# Fitting a Helical Minibinder to Arsenate Reductase

A surface that mixes hydrophobic side chains with carboxylates poses a double problem: a binder must cover the nonpolar patch while leaving the charges either water or a polar partner. Here the surface belongs to arsenate reductase from Pseudomonadota, and the binder is a 74-residue protein with three helices. All structures and effects on binding below come from computation, not experiment.

Target sequence: MSDITIYHNPRCGSSRTALGLIRNSGAEPRIVDYLKTPPDRATLAALAQETGGARPLLRSKEALYTELGLDNPALGDDALLDALAAHPALLNRPVVSTPLGIRVCRPAETVLEILPSPQQGEYRKENGELLVDASGRRVA

Starting binder: EVSPAERLAIAVKFALSLAKKGRLSLEAMISLAAEYYNRYKRLKKEGYKVPSSVLSKLEEIFEMAKERRRRERQ

In silico complex, binder last:
């Protein structure tokens, strides 16, 4: 088991690409399908401390985001963390935690900034876009 | 898809829950309650049937804000 965790939605392209880039570094991450196995409030709080607060963890395109009024700037991190803990669909994704840091990897290739091992070869997105060349260097 | 009245009811219920848990600053309680009260008035004027529990919950948030302000003045 690696020290890498990905909070994953298999229906999200960015989430799938980030997972692929982790694997292309030779690691097998702990995969948390956060909709099926929601992280608890303590875990969300720890993620928020590393991502610059709870707001980066929120998916603003989610209908519930608007319904709960989460765009109100008077809401602090504790309020936003309560919302995330109660409503896992609000979690932005993918969130990747490594020994080097925690990021919301949108776009997915930002995961490369926190992977402890180099890419092992060429990697392309599902649409064919080259992200990592044959020598393992990031090109996007 | 939820109506504007249902959306307001959801938001007010959530705001009261946050207030009870101590998650809202004094400023946040006042701003949220005022915003939601104005939205309530608009929806009523537009003919929406807004549950009476929305008003009672908003009053509860306002009372919590008044109590906190009184304590801060002491």
């Amino acid at each position: 088991m690696s020290d890498i965790t990905i909070y994953h939605n298999p229906r999200c392209g960015s989430s799938r690409t980030a997972l692929g880039l982790i694997r292309n570094s030779g690691a097998e991450p702990r995969i948390v399908d956060y909709l099926k196995t929601p992280p608890d409030r303590a875990t969300l709080a720890a993620l928020a401390q590393e991502t610059g607060g709870a707001r980066p963890l929120l998916r603003s395109k989610e209908a519930l985001y608007t319904e709960l009024g989460l765009d109100n700037p008077a809401l602090g991190d504790d309020a936003l963390l309560d919302a995330l803990a109660a409503h896992p669909a609000l979690l932005n994704r993918p969130v990747v935690s490594t020994p080097l840091g925690i990021r919301v990897c949108r776009p997915a290739e930002t995961v490369l900034e926190i992977l402890p091992s180099p890419q092992q070869g060429e990697y392309r997105k599902e649409n064919g876009e080259l992200l990592v060349d044959a020598s393992g260097r990031r090109v996007a | 898809e939820v109506s504007p009245a249902e959306r307001l009811a959801i938001a007010v219920k959530f705001a009261l829950s946050l207030a009870k848990k101590g998650r809202l600053s004094l400023e946040a309680m006042i701003s949220l309650a005022a915003e939601y009260y104005n939205r309530y008035k608009r929806l009523k004027k537009e003919g929406y049937k807004v549950p009476s529990s929305v008003l009672s919950k908003l009053e509860e948030i306002f009372e919590m804000a008044k109590e906190r302000r009184r304590r801060e003045r002491q």

Each round makes replacements in the template, the best binder so far.

## The first helix and its flanking loops

Round 1 combines p.Val2Ser and p.Leu18Val. Binder Val2, in the opening loop, grazes target Glu67, while Leu18, in helix 1, rests against target Ala79 and Asp82. The predicted effect on binding is strongly favorable, and the variant becomes the template. Ser2 hydrogen-bonds to Glu67, Val18 keeps Ala79, and binder Ile10, Phe14 and Leu32 gain contacts with target Glu67, Leu75 and Ala74, respectively. This round alone cannot divide the credit.

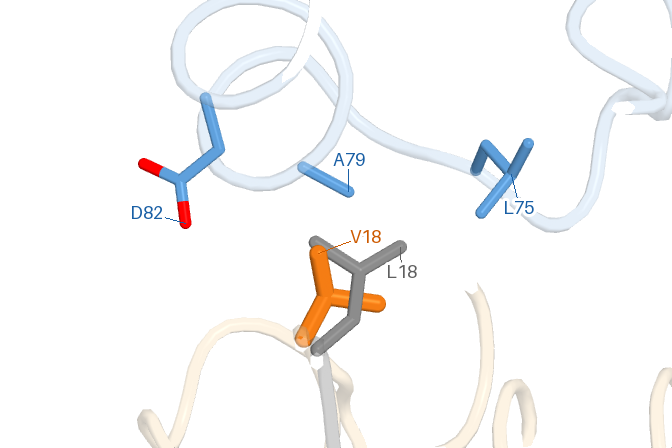
Replacement p.Leu18Val, with the old side chain gray, the new one orange, and target Leu75, Ala79 and Asp82 blue. In every panel, a dashed line is a polar contact in that particular model; some don't hold up in repeat predictions, and the text doesn't count them.

Round 2 applies p.Val18Leu to the valine touching target Ala79. If tested, it should come out far behind the template. Leucine reaches target Asp82 again, but contacts shift elsewhere, and binder Ser2 and Ile10 lose target Glu67. Since Ser2 is still present, valine itself matters, perhaps because its shorter side chain lets helix 1 seat better.

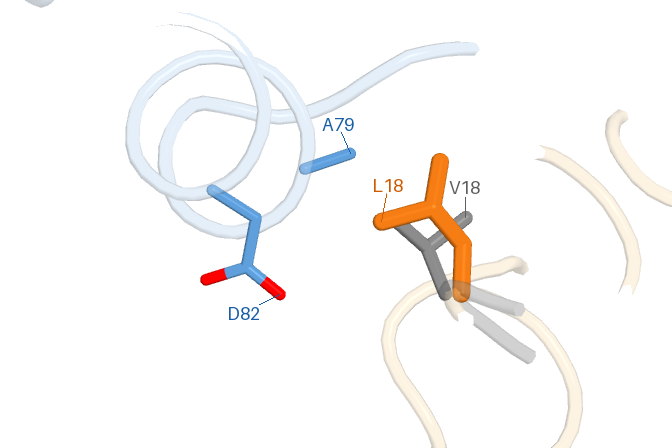
Replacement p.Val18Leu beside target Ala79 and Asp82.

Round 3 introduces p.Arg23Lys in the loop after helix 1. The arginine lies against target Asp78, Ala79 and Asp82, forming a salt bridge with Asp82 despite nearby target Arg41. Predicted recognition of the target is much poorer. Lysine keeps the bridge but loses Ala79, suggesting that arginine's reach and flat guanidinium group matter beyond its charge.

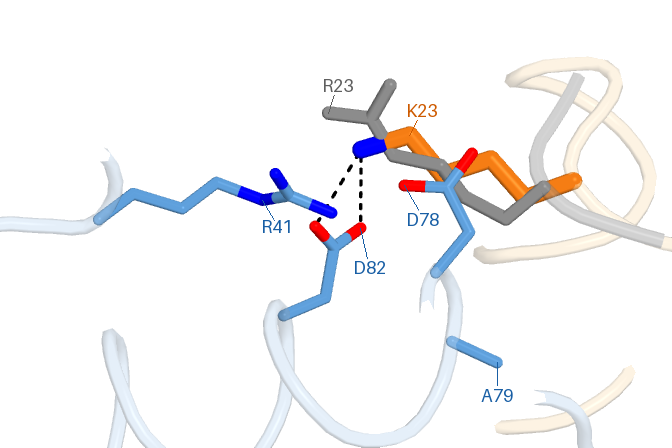
Replacement p.Arg23Lys among target Arg41, Asp78, Ala79 and Asp82.

## The helical face and its surroundings

Round 4 pairs p.Phe14Tyr with p.Glu35Pro. Binder Phe14 nestles among target Leu68, Leu70, Leu75 and Ala83, and Glu35, in helix 2, hydrogen-bonds to target Asn72. The computed call is strongly unfavorable, and the binder cannot be placed reliably. A buried hydroxyl or a helix-disrupting proline could each be responsible.

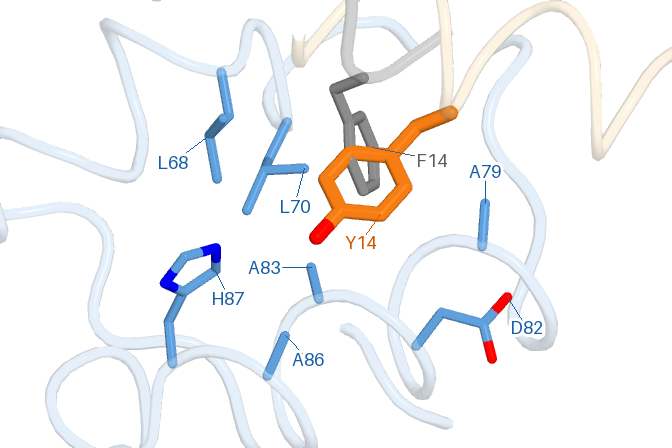
Replacement p.Phe14Tyr with nearby target residues, including Leu68, Leu70 and Ala83.

Round 5 makes p.Tyr37Gln in helix 2 and p.Arg69Lys in helix 3, where neither original residue consistently touches the target. The variant is expected to fall behind the template. The new residues also make no lasting contact, yet the interface shifts, with binder Phe14 losing target Leu75. Any effect is presumably indirect.

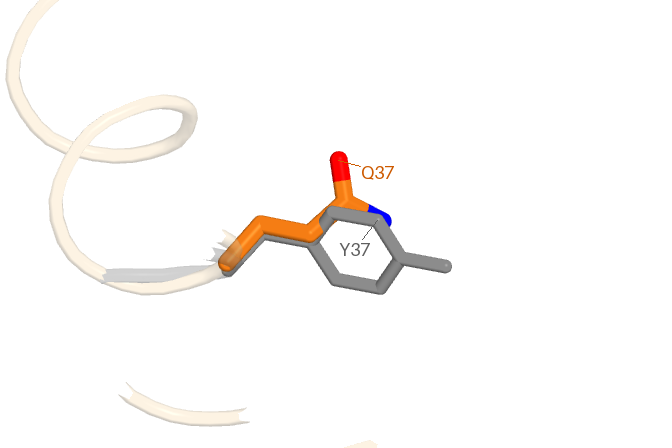
Replacement p.Tyr37Gln, with the old binder overlaid on the new pose and no target residue nearby.

Round 6 tries p.Ala33Leu at a helix 2 position without stable target contact. Modelled recognition is much poorer. Leucine finds no target partner either, and binder Arg23 loses target Ala79. The added bulk may disturb the binder's own packing.

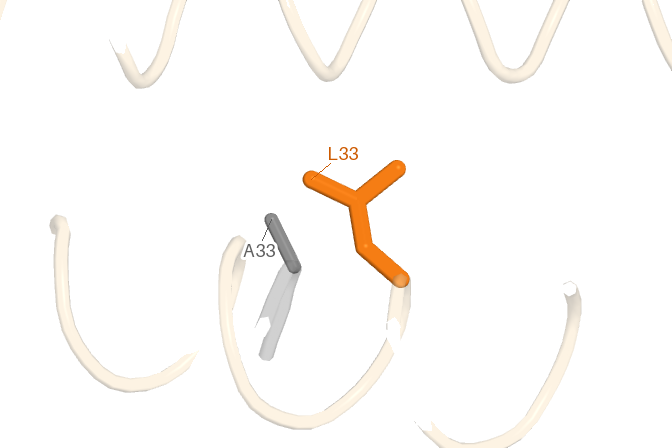
Replacement p.Ala33Leu, with no target residue close enough to draw.

Round 7 joins p.Arg23Lys to p.Ser52Glu. Binder Arg23 bridges to target Asp82, whereas Ser52, in helix 3, has no regular target partner. The binding prediction is strongly unfavorable. Lysine again gives up target Ala79 and, judging from round 3, could account for the decline without help from Glu52.

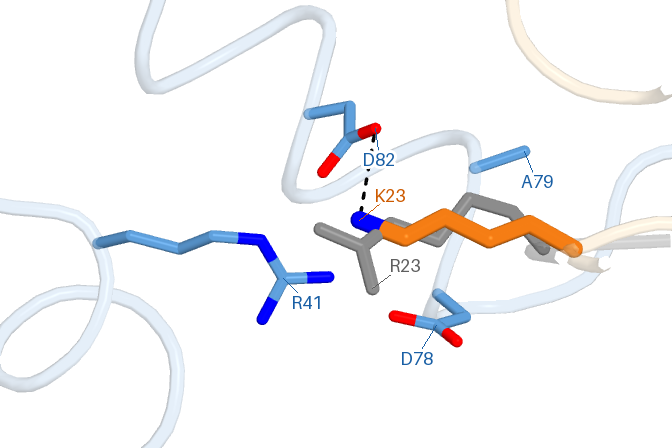
Replacement p.Arg23Lys beside target Arg41, Asp78, Ala79 and Asp82.

Round 8 combines p.Ala11Trp and p.Leu32Asn. Binder Ala11, in helix 1, brushes target Glu67, Leu68 and Gly69, while Leu32, in helix 2, covers target Asn72, Ala74 and Leu75. This variant is expected to trail the template by a wide margin. No dependable bound arrangement emerges. Tryptophan may be too large for the space, or asparagine too polar for the patch.

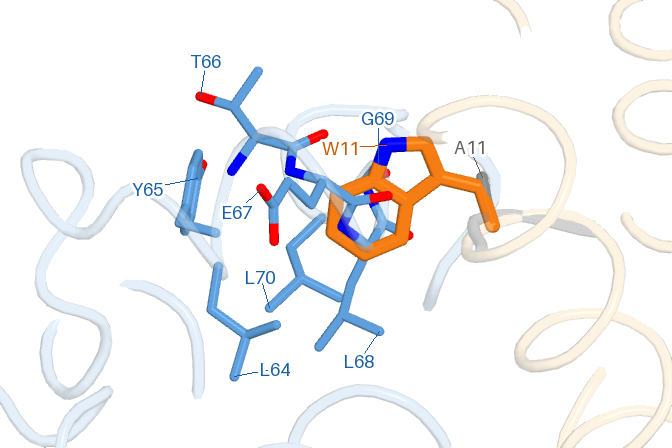
Replacement p.Ala11Trp, overlaid on the earlier pose, beside target Leu64 through Leu70.

Round 9 uses p.Glu35Arg to reverse the charge of the residue hydrogen-bonded to target Asn72. Predicted recognition is poorer. Arginine instead bonds to the backbone of target Thr66 and pairs with target Asp71, while binder Ser2 and Ile10 lose target Glu67 and binder Phe14 loses target Leu75. The new interactions may draw the binder out of a better overall fit.

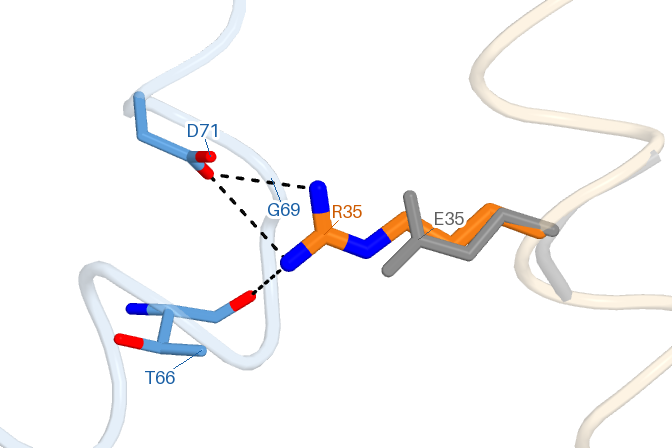
Replacement p.Glu35Arg near target Thr66, Gly69 and Asp71, with the old binder overlaid on the new pose.

Round 10 couples p.Ala11Ile with p.Arg23Lys. The alanine skims target Glu67 through Gly69, and the arginine meets target Asp78, Ala79 and Asp82. The computed verdict is strongly unfavorable, and the binder's placement becomes uncertain. Lysine alone still allows a defined complex, so crowding by isoleucine plausibly adds to the damage.

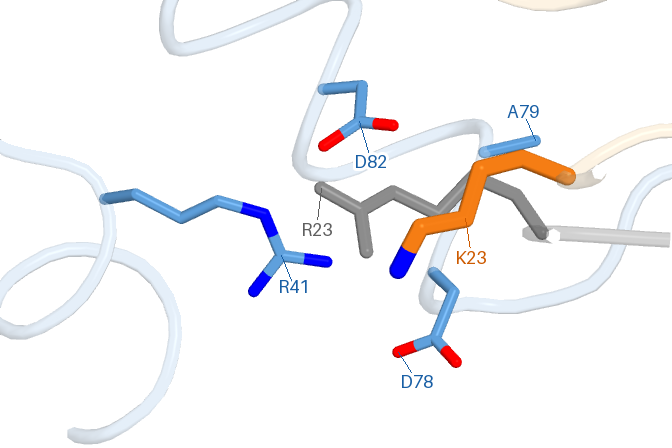
Replacement p.Arg23Lys, shown with target Arg41, Asp78, Ala79 and Asp82.

## The third helix and the contacts around target Asp82

Round 11 places p.Leu55Lys in helix 3, where the leucine has no persistent target contact. The variant is predicted to come out ahead of the template and takes its place. Lys55 does not engage the target steadily either, so contacts do not explain the gain. Added positive charge might suit this acidic site from a distance.

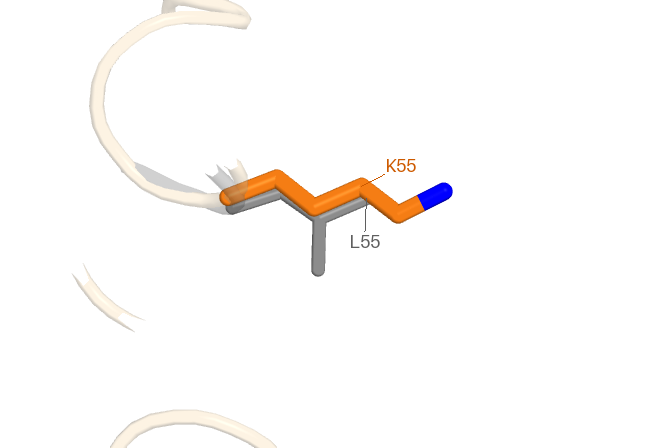
Replacement p.Leu55Lys, with no target residue in drawing range.

Round 12 brings together p.Arg23Tyr and p.Tyr37Gln. Binder Arg23 pairs with target Asp82, and Tyr37 lacks a consistent target partner. Modelled recognition is much poorer. Tyr23 still touches target Asp78, Ala79 and Asp82 but cannot form the salt bridge, a likely cost, and binder Leu32 loses target Ala74. Gln37 may also contribute.

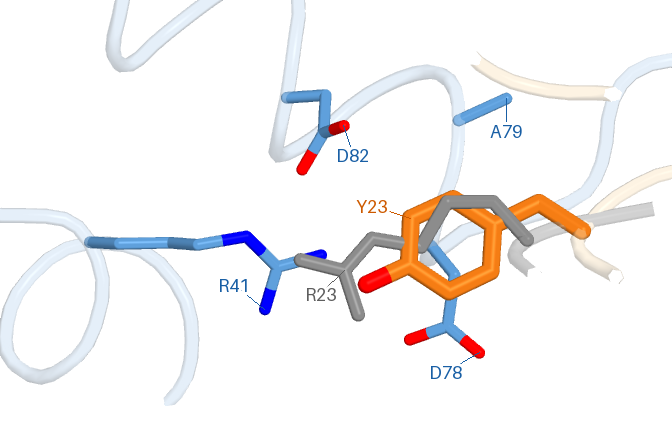
Replacement p.Arg23Tyr among target Arg41, Asp78, Ala79 and Asp82.

Round 13 repeats p.Val18Leu in the current template, whose valine touches both target Ala79 and Asp82. The predicted effect is strongly unfavorable. Leucine has the same partners, but binder Ile10 loses target Glu67 and Leu68, and binder Phe14 loses target Leu75. As in round 2, the cost seems to lie in how the whole helix sits.

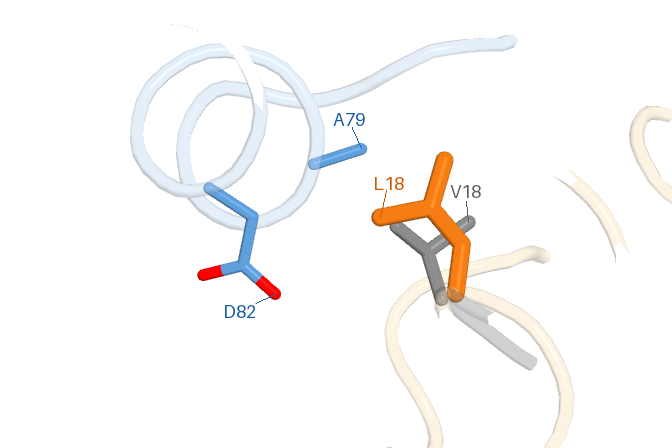
Replacement p.Val18Leu next to target Ala79 and Asp82.

## The second helix and the preceding loop

Round 14 introduces p.Ala28Tyr where helix 2 meets target Ala74. The variant is expected to finish far behind the template. The model settles on no trustworthy complex, probably because a close alanine-to-alanine contact leaves no room for a ring.

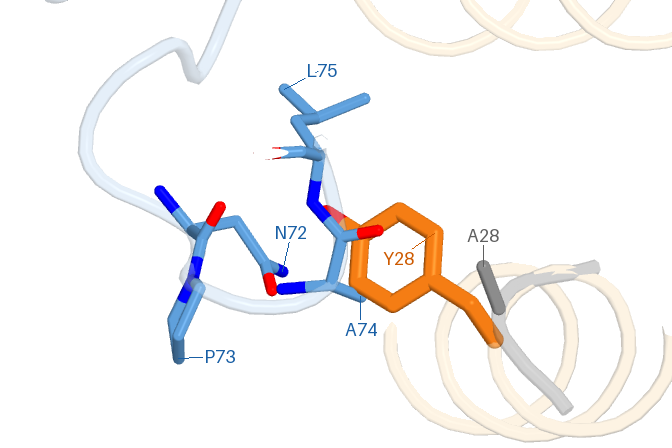
Replacement p.Ala28Tyr, overlaid on the earlier pose, beside target Asn72, Pro73, Ala74 and Leu75.

Round 15 pairs p.Glu35Lys with p.Arg69Lys. Of the two original residues, only Glu35 holds the target steadily, through target Asn72. Predicted recognition is much poorer. Neither lysine finds a lasting partner, and although other polar contacts appear, binder Ser2 and Ile10 lose target Glu67. Together with round 9, this suggests that a positive residue suits position 35 poorly, though Lys69 may share the blame.

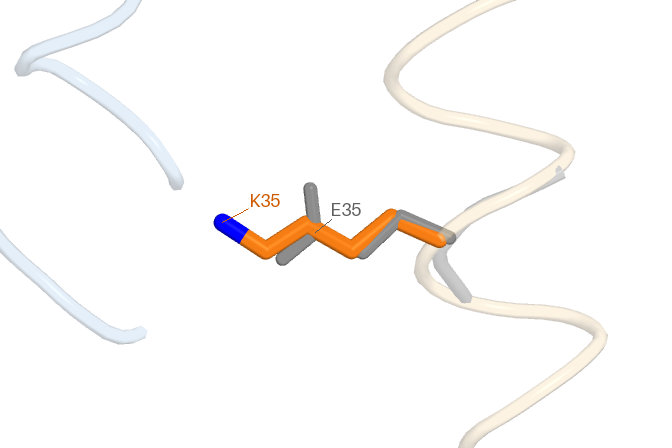
Replacement p.Glu35Lys, with the old binder overlaid on the new pose and no target residue nearby.

Round 16 applies p.Arg23Tyr alone to the arginine that bridges to target Asp82. The computed call is strongly unfavorable. Tyrosine preserves the packing partners without the salt bridge, and binder Val18 slips from Asp82. Lysine keeps the charge and tyrosine the packing, so arginine's advantage appears to be that it supplies both.

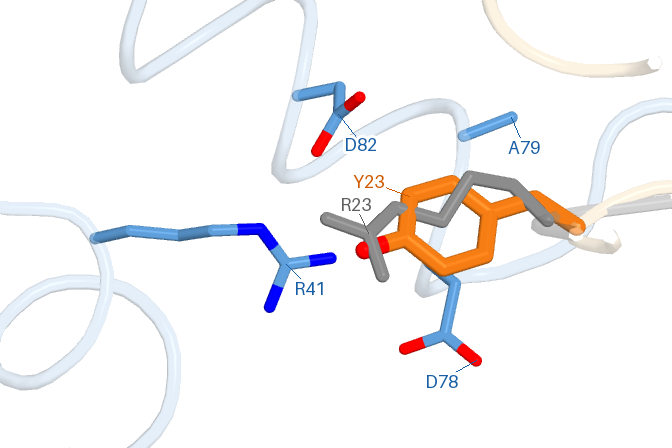
Replacement p.Arg23Tyr beside target Arg41, Asp78, Ala79 and Asp82.

## The whole interface

The best design comes from round 11 and carries p.Val2Ser, p.Leu18Val and p.Leu55Lys. It is predicted to bind far better than the starting binder, through a confidently modelled interface.

Final binder: ESSPAERLAIAVKFALSVAKKGRLSLEAMISLAAEYYNRYKRLKKEGYKVPSSVKSKLEEIFEMAKERRRRERQ

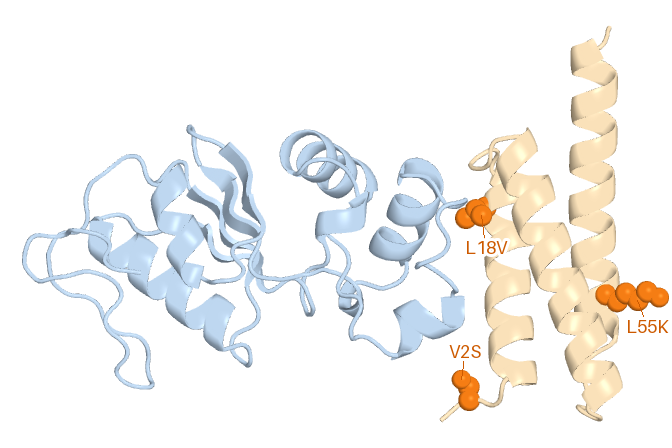
The final complex, with the target pale blue, the binder pale orange, and side chains changed from the start as orange spheres.

The predictions favor a hydrophobic center, with binder Phe14 among target Leu68, Leu70, Leu75 and Ala83, flanked by binder Ile10 and Leu32. Compact side chains are preferred around it: valine rather than leucine at binder position 18, and alanine at 28, at 33 and probably at 11.

At the polar rim, they favor binder Arg23 against target Ala79 and Asp82, and binder Glu35 bonded to target Asn72. Binder Ser2 bonds to target Glu67, though its separate value is untested, and binder Lys55 helps without steady contact. The models argue against bulk at the compact positions, lysine or tyrosine at 23, and positive charge at 35, even when that charge brings a new salt bridge.